The target is a Rap1a immunity protein domain-containing protein from Variovorax.

Target sequence: MPRFHRMFGLLLALAMVSGAAQANTNGNELLAWLGGANQERADALRYIDGVVDGIAVGSQTAGKETVCLPAGVNLGQIADLVAQDIRRTPATRHLDAYVLIYASLVNTWPCKPSN

Starting nanobody, numbered sequentially along the chain: QVQLVESGGSLVQPGGSLRLSCAASGRTSSIYIMGWFRQAPGKEREFVAAIFLEIDHINYADSAKGRFTLSRDNTKNTVYLQMNSLKPDDTAVYYCAAFVLNREDRGGLFKGYWGQGTQVTVSS

Co-folded model of the target and the binder:
Amino acid sequence: MPRFHRMFGLLLALAMVSGAAQANTNGNELLAWLGGANQERADALRYIDGVVDGIAVGSQTAGKETVCLPAGVNLGQIADLVAQDIRRTPATRHLDAYVLIYASLVNTWPCKPSN
Amino acid sequence: QVQLVESGGSLVQPGGSLRLSCAASGRTSSIYIMGWFRQAPGKEREFVAAIFLEIDHINYADSAKGRFTLSRDNTKNTVYLQMNSLKPDDTAVYYCAAFVLNREDRGGLFKGYWGQGTQVTVSS
């Protein structure tokens, strides 16, 4: 039974995180956070968590699910995959980090298997 | 697979305006990001603006904010870059780029396709 509380998570996470900590948050900055000291890494993880929640709420609102996380996937695992993908794609590191996170997740765990 | 054709580059005076167009053809339904980069003589190619087509989210480089506007037509196959308040520093070859999700091996998130470039010259 779906719950509407997830809708608020996406909208709040995208809006609040984008407006406060992410005025210029791009792939380069996210990589720097993830490679930084404990506080910087923790901030990056909170940001990624907000984006993941935002994707889930946005998908339900639009009626179009694109990312399907398997059971048991944790935030550290997501951060590792996202960092690897962004590092390997230097041409787009200047784009907003949440776009890159979305691309990484939809490539890794698409709801419809890709060929 | 994706072909990009730029148009609209021209010589303009400082303070002038110019509108660039990029038409995509081929396998356009797979395009995830479209945007503009530029390269001035002797400099590295730099990002200008891009749109994430799925949700119409637009990124601008700091140098473009407030002066340039990226938009697209209803078909989503053409993007435009409206450039206002042009300065001599905006002189460059402007390249359209399209990025497709790279579902194959080799690493990167995207496979990139590039147009031939269109020259923009801002001089007094």

Nothing here is measured in the laboratory: all structures and effects on binding are computational predictions.

Briefly, what does p.Ala50Gln do to binding?

Prediction: It impairs it. In the parent, the starting nanobody, Ala50 of CDR2 only grazes the target's Leu95. The mutant cannot be placed reliably on the target, so its contacts are unknown. A long, polar side chain may fit poorly beside that hydrophobic leucine.

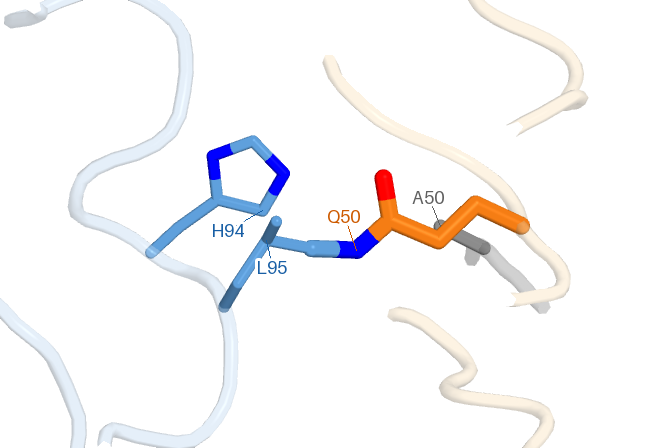
The p.Ala50Gln change near the target's His94 and Leu95, with the old side chain gray, the new one orange and target residues blue. Each close-up shows one of several predicted models, with close polar atoms joined by dashes; a bond that most other predictions lack is treated as absent in the text.

If p.Asn59Ile and p.Gly108Tyr were made together, would binding suffer?

Prediction: Yes, it would suffer. Asn59 in CDR2 rests against the target's Leu95 and Asp96, hydrogen-bonding to both the backbone and side chain of the aspartate. Gly108 in CDR3 brushes the target's Arg88 and Thr89. No dependable complex emerges for the mutant. Isoleucine's side chain cannot form hydrogen bonds, which is a plausible cause, but the two changes are not separated.

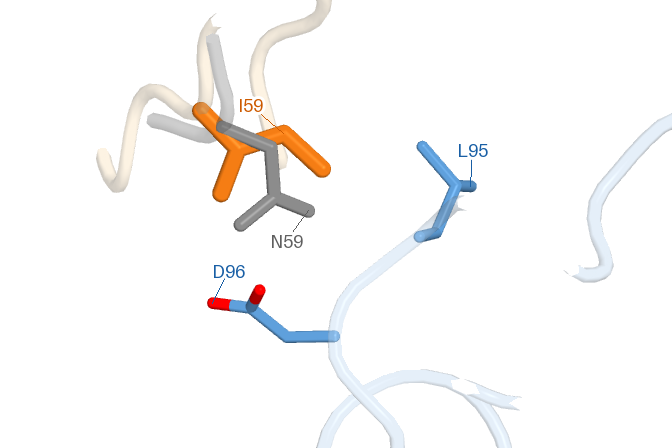
The p.Asn59Ile change beside the target's Leu95 and Asp96.

Can p.Ala50Thr be regarded as beneficial for engaging the target?

Prediction: No, it is detrimental. Threonine is smaller than glutamine, yet putting it next to the target's Leu95 also leaves the binding arrangement uncertain. Both replacements add bulk and polarity, so the light contact of Ala50 may mark a spot that tolerates little of one or the other.

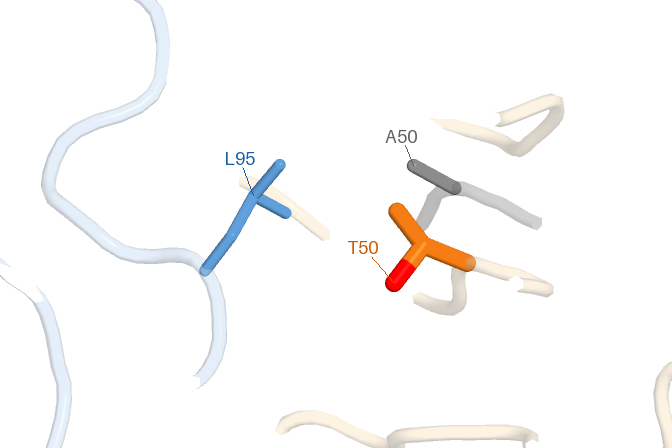
The p.Ala50Thr change beside the target's Leu95.

How does the mutant with p.Ile55Val and p.Leu109Ser bind compared with the parent?

Prediction: It binds more weakly. Ile55 in CDR2 leans on the target's Tyr98. Leu109 in CDR3 nestles among the target's Asp85, Thr89, Leu100, Ala103 and Ser104, and its backbone hydrogen-bonds to Thr89. The mutant has no trustworthy placement. Both changes remove hydrophobic surface, and serine probably leaves the larger gap, though neither is tested alone.

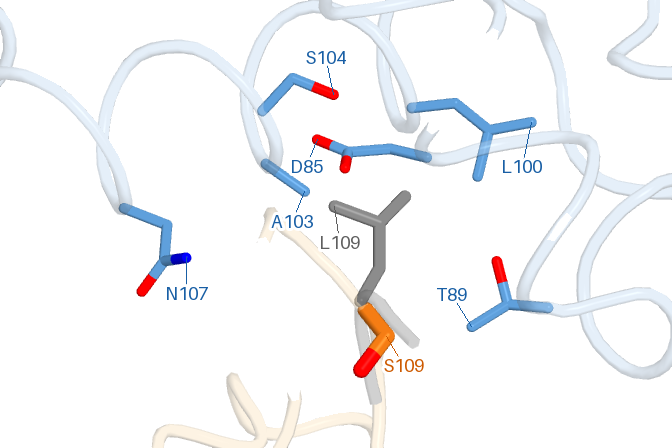
The p.Leu109Ser change among the target's Asp85, Thr89, Leu100, Ala103, Ser104 and Asn107.

How does p.Phe52Ala alter the interaction with the target?

Prediction: The interaction is enhanced. Phe52 in CDR2 lies against the target's helical Val99 and Tyr102, and alanine keeps only the Val99 contact. However, the binder's Ile55 and His57 now reach Val99 too, and its Arg103 meets the target's Asn107. Removing the ring may let neighboring residues settle closer to the helix. This mutant becomes the parent.

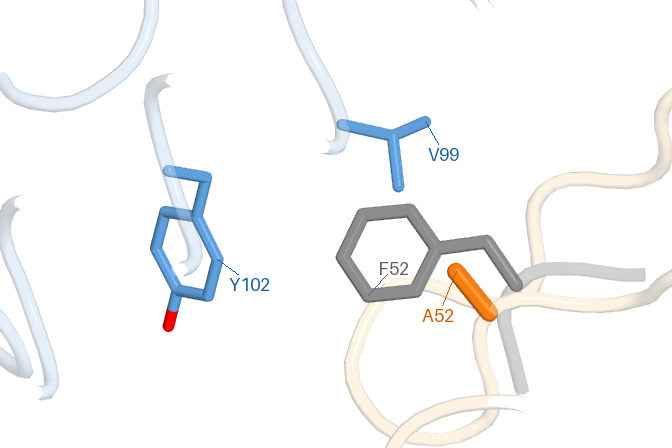
The p.Phe52Ala change beside the target's Val99 and Tyr102.

If p.Glu54Tyr and p.Asp105Gln were made, would you call the result a stronger or weaker binder?

Prediction: Weaker. Glu54 in CDR2 touches and hydrogen-bonds to the target's Tyr102, while Asp105 in CDR3 skims the target's Arg88. The mutant's position on the target is unresolved. The new ring might crowd the interface, or losing two negative charges might matter, but the contacts cannot tell us which.

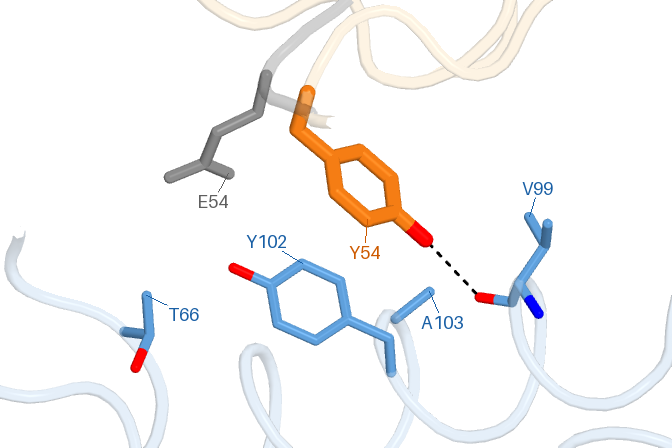
The p.Glu54Tyr change with the target's Thr66, Val99, Tyr102 and Ala103.

Briefly, what do p.Arg103Leu and p.Arg106Tyr do to binding?

Prediction: They have essentially no effect. Both sit in CDR3. Leu103 still contacts the target's Asn107 but lacks the arginine's hydrogen bond to it, and Tyr106 is as marginal to the target's Arg88 as Arg106 is. Neither arginine appears essential, and the parent is retained.

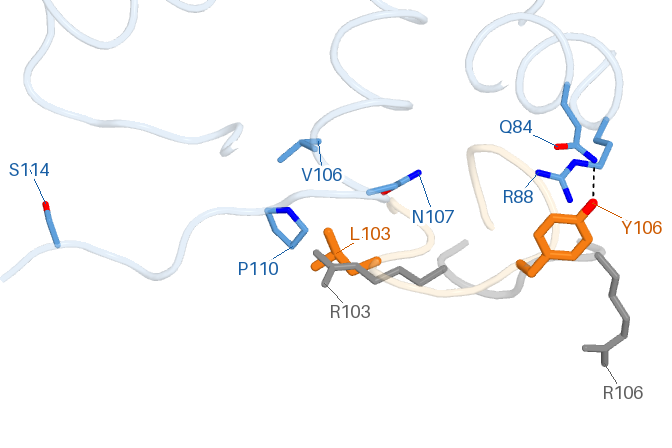
The p.Arg103Leu and p.Arg106Tyr changes with nearby target residues, including Arg88, Val106 and Asn107.

If p.Gly107Pro were made, would binding suffer?

Prediction: No, it would hold about steady. Proline restricts the CDR3 backbone, yet it grazes the target's Arg88 just as glycine does. Elsewhere, the binder's Glu54 loses its contact and hydrogen bond with the target's Tyr102, which suggests that this interaction is dispensable. The change is not kept.

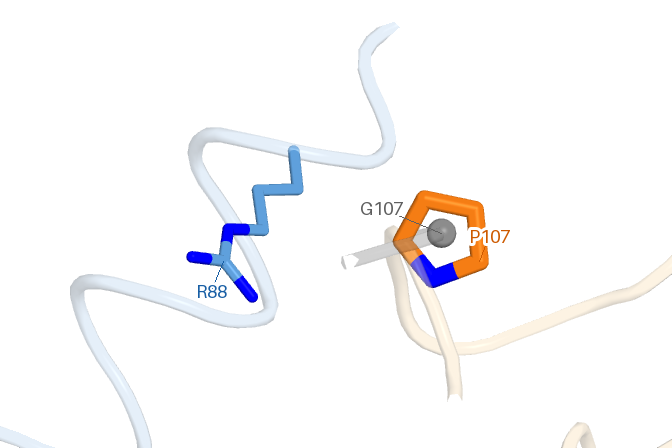
The p.Gly107Pro change near the target's Arg88.

Can p.Arg106Tyr on its own be regarded as beneficial?

Prediction: No, it is inconsequential. The binder's Arg106 has only a glancing contact with the target's Arg88, and tyrosine finds no consistent partner. Removing a positive charge near another might seem helpful, but this position is probably too peripheral to matter. The parent stays.

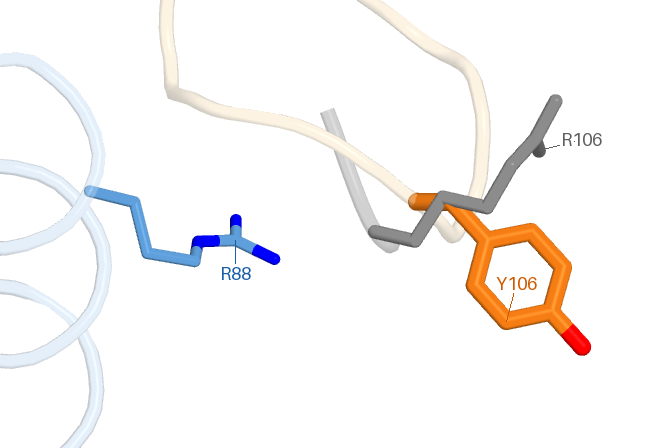
The p.Arg106Tyr change near the target's Arg88.

How does the p.Gly108Phe mutant bind compared with the parent?

Prediction: It binds much as the parent does. Where Gly108 brushes the target's Arg88 and Thr89, phenylalanine lies against Arg88. Rings can pair well with arginine, but this added contact brings no evident gain and is not kept. Tolerance of a ring here hints that p.Asn59Ile was the costlier partner of p.Gly108Tyr, although the ring and the parent both differ.

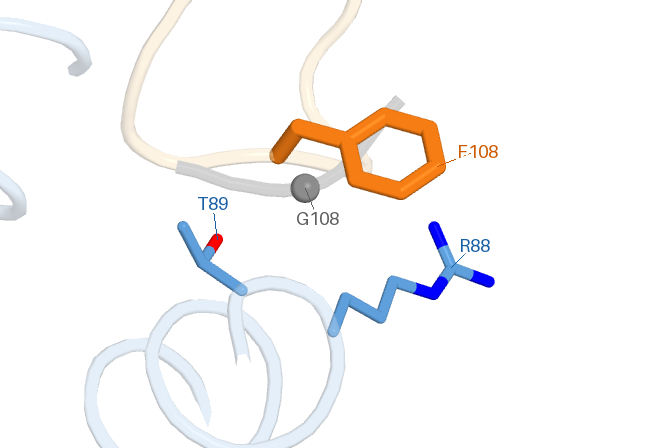
The p.Gly108Phe change beside the target's Arg88 and Thr89.

How does p.Leu109Ile alter the interaction with the target?

Prediction: The interaction is diminished. Isoleucine in this CDR3 position keeps the target's Asp85, Thr89 and Ala103, along with the backbone hydrogen bond, and gains Ile86 while losing Leu100 and Ser104. The binder's Tyr32 and Ile55 also lose hold of the target's Val99. Since the two isomers are similarly hydrophobic, shape is the likely issue: branching nearer the backbone may seat the binder differently.

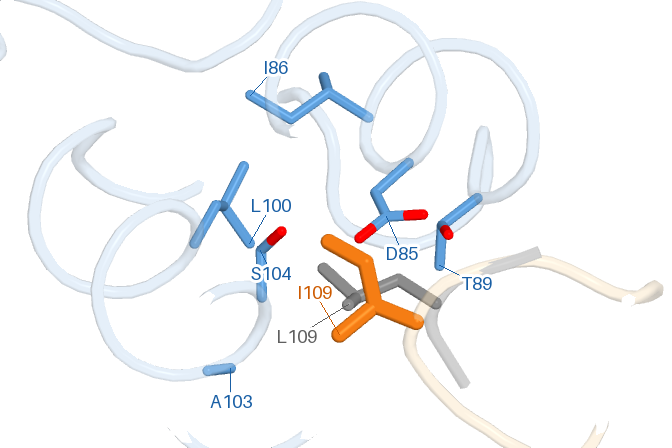
The p.Leu109Ile change among the target's Asp85, Ile86, Thr89, Leu100, Ala103 and Ser104.

If p.Tyr32Trp and p.Ile55Phe were made, would you call the result a stronger or weaker binder?

Prediction: Stronger, by a wide margin. In CDR1, Trp32 keeps the tyrosine's contacts with the target's Tyr102 and Ala103 and extends to Val106, giving up the contact and backbone hydrogen bond with Val99. In CDR2, Phe55 adds the target's Tyr102 to the Tyr98 and Val99 contacts that isoleucine makes.

The gain comes even though the binder's Glu54 loses its hydrogen bond, and framework residues Phe37 and Phe47 part from the target's His94 and Leu95, respectively. Broader aromatic coverage of the hydrophobic helix face probably explains it, but neither ring can take the credit alone. Both pass into the new parent.

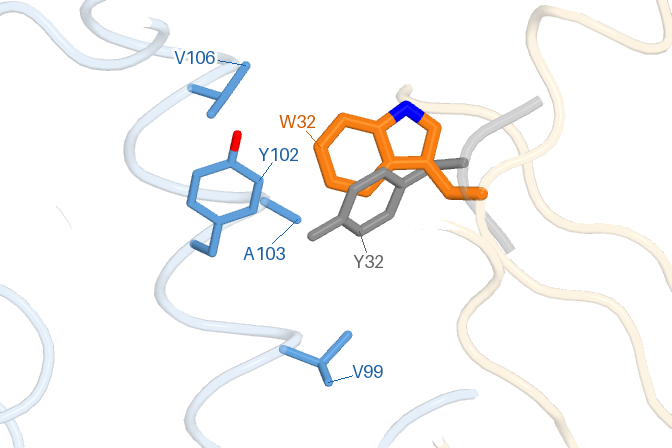
The p.Tyr32Trp change beside the target's Val99, Tyr102, Ala103 and Val106.

Briefly, what do p.Glu54Val and p.Leu101Tyr do to binding?

Prediction: They impair it severely. Glu54 has no lasting target contact in this parent, whereas Leu101 in CDR3 sits against the target's Ala103 and Asn107. The mutant yields no credible complex. A tyrosine too bulky for the leucine's place is one explanation, though valine could also disturb CDR2.

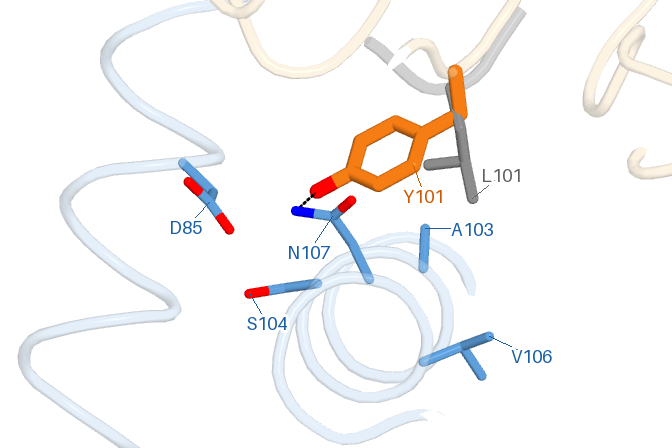
The p.Leu101Tyr change with the target's Asp85, Ala103, Ser104, Val106 and Asn107.

If p.Phe55Leu and p.Leu101Asp were made, would binding suffer?

Prediction: Yes, it would suffer greatly. Leu55 holds the target's Val99 and Tyr102 but loses Tyr98. Asp101 leaves the target's Ala103 and scarcely reaches Asn107, and the binder's Asn102 loses its backbone hydrogen bond to Asn107. New contacts elsewhere, such as the binder's Phe37 with the target's His94, do not compensate. Reduced coverage of the helix and a charge beside its nonpolar surface may both contribute.

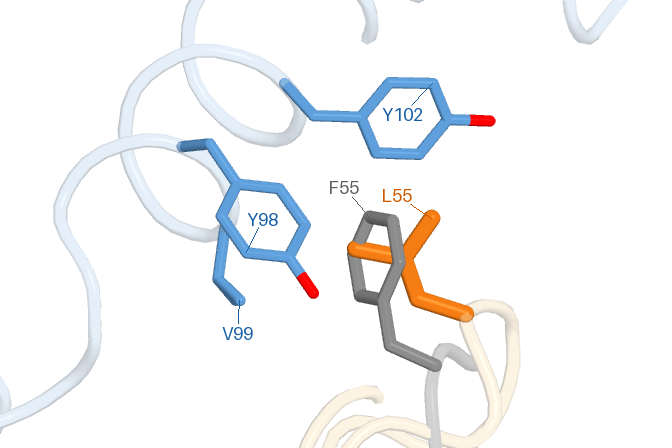
The p.Phe55Leu change beside the target's Tyr98, Val99 and Tyr102.

Can p.His57Ser be regarded as beneficial for engaging the target?

Prediction: Yes, it is beneficial. His57 in CDR2 touches and hydrogen-bonds to the target's Asp96 and Tyr98, while serine keeps just the hydrogen bond to Asp96. Meanwhile the binder's Ala50 closes onto the target's Leu95, and Asn59 gains a hydrogen bond to the backbone of the target's His94. A smaller polar group seems to let CDR2 draw nearer to this target loop. The mutant becomes the parent.

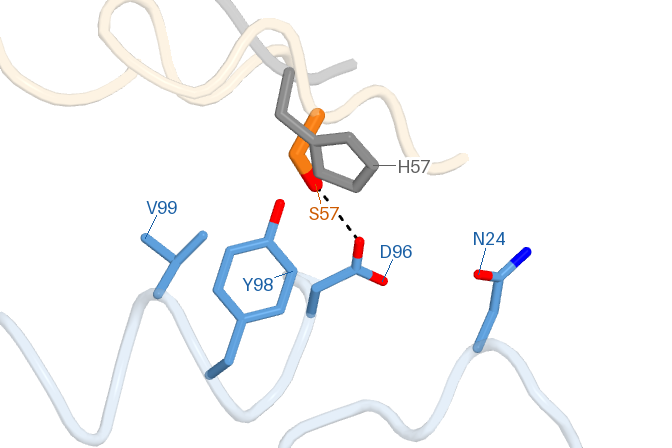
The p.His57Ser change with the target's Asn24, Asp96, Tyr98 and Val99.

How does the mutant with p.Phe55Ile and p.Phe110Glu bind compared with the parent?

Prediction: It binds far more weakly. The parent's Phe55 spans the target's Tyr98, Val99 and Tyr102, and Phe110 in CDR3 covers the target's Thr89, Thr92 and Ala103. With both rings gone, no reliable arrangement is found. Earlier parents accommodate Ile55, so suspicion falls on placing a charged glutamate in a largely nonpolar contact, but that change is not isolated.

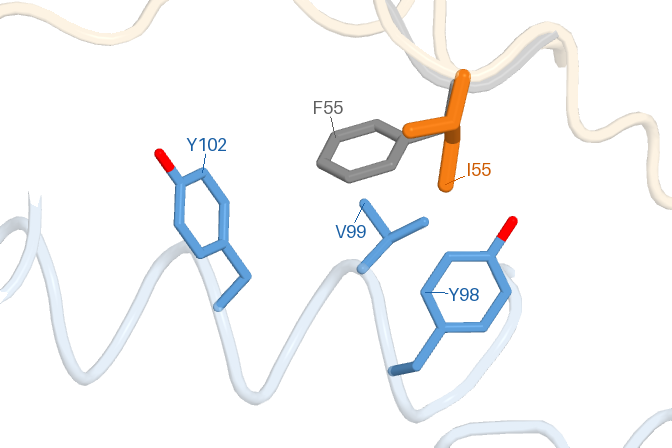
The p.Phe55Ile change, with the mutant laid onto the parent's pose, beside the target's Tyr98, Val99 and Tyr102.

The best design overall carries p.Tyr32Trp, p.Phe52Ala, p.Ile55Phe and p.His57Ser. Its complex is modelled with confidence, and it is predicted to bind far better than the starting nanobody.

Final sequence: QVQLVESGGSLVQPGGSLRLSCAASGRTSSIWIMGWFRQAPGKEREFVAAIALEFDSINYADSAKGRFTLSRDNTKNTVYLQMNSLKPDDTAVYYCAAFVLNREDRGGLFKGYWGQGTQVTVSS

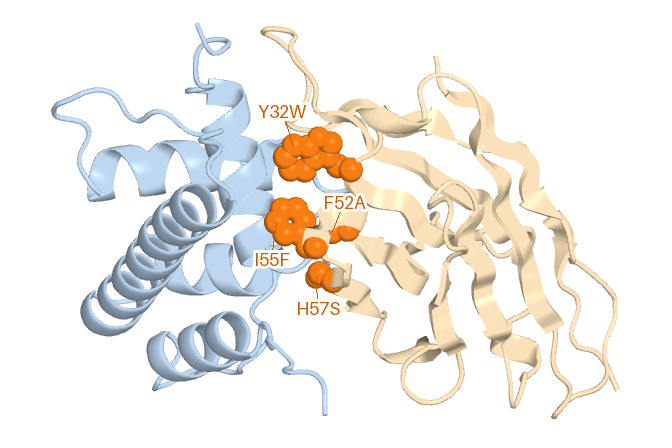
The whole final complex, with the target pale blue, the binder pale orange and side chains that differ from the start shown as orange spheres.

So what does this target want from a binder? Along the helix face formed by its Tyr98, Val99, Tyr102, Ala103 and Val106, the predictions favor large aromatic side chains, supplied as a pair by the binder's Trp32 and Phe55, with a small alanine at position 52. At the target's loop from His94 to Asp96, they favor compact residues: Ala50 against the leucine, and Ser57 and Asn59 to provide hydrogen bonds.

In CDR3, the predictions favor keeping Leu101, Leu109 and Phe110 as hydrophobic contacts around the target's Ala103, with leucine preferred over isoleucine at 109. The changes at binder positions 103, 106 and 107, and phenylalanine at 108, offer little. The predictions argue against larger polar residues at position 50 and, on the less direct evidence of paired changes, against removing the amide at 59, putting tyrosine at 101, or replacing the hydrophobic CDR3 contacts with polar or charged groups.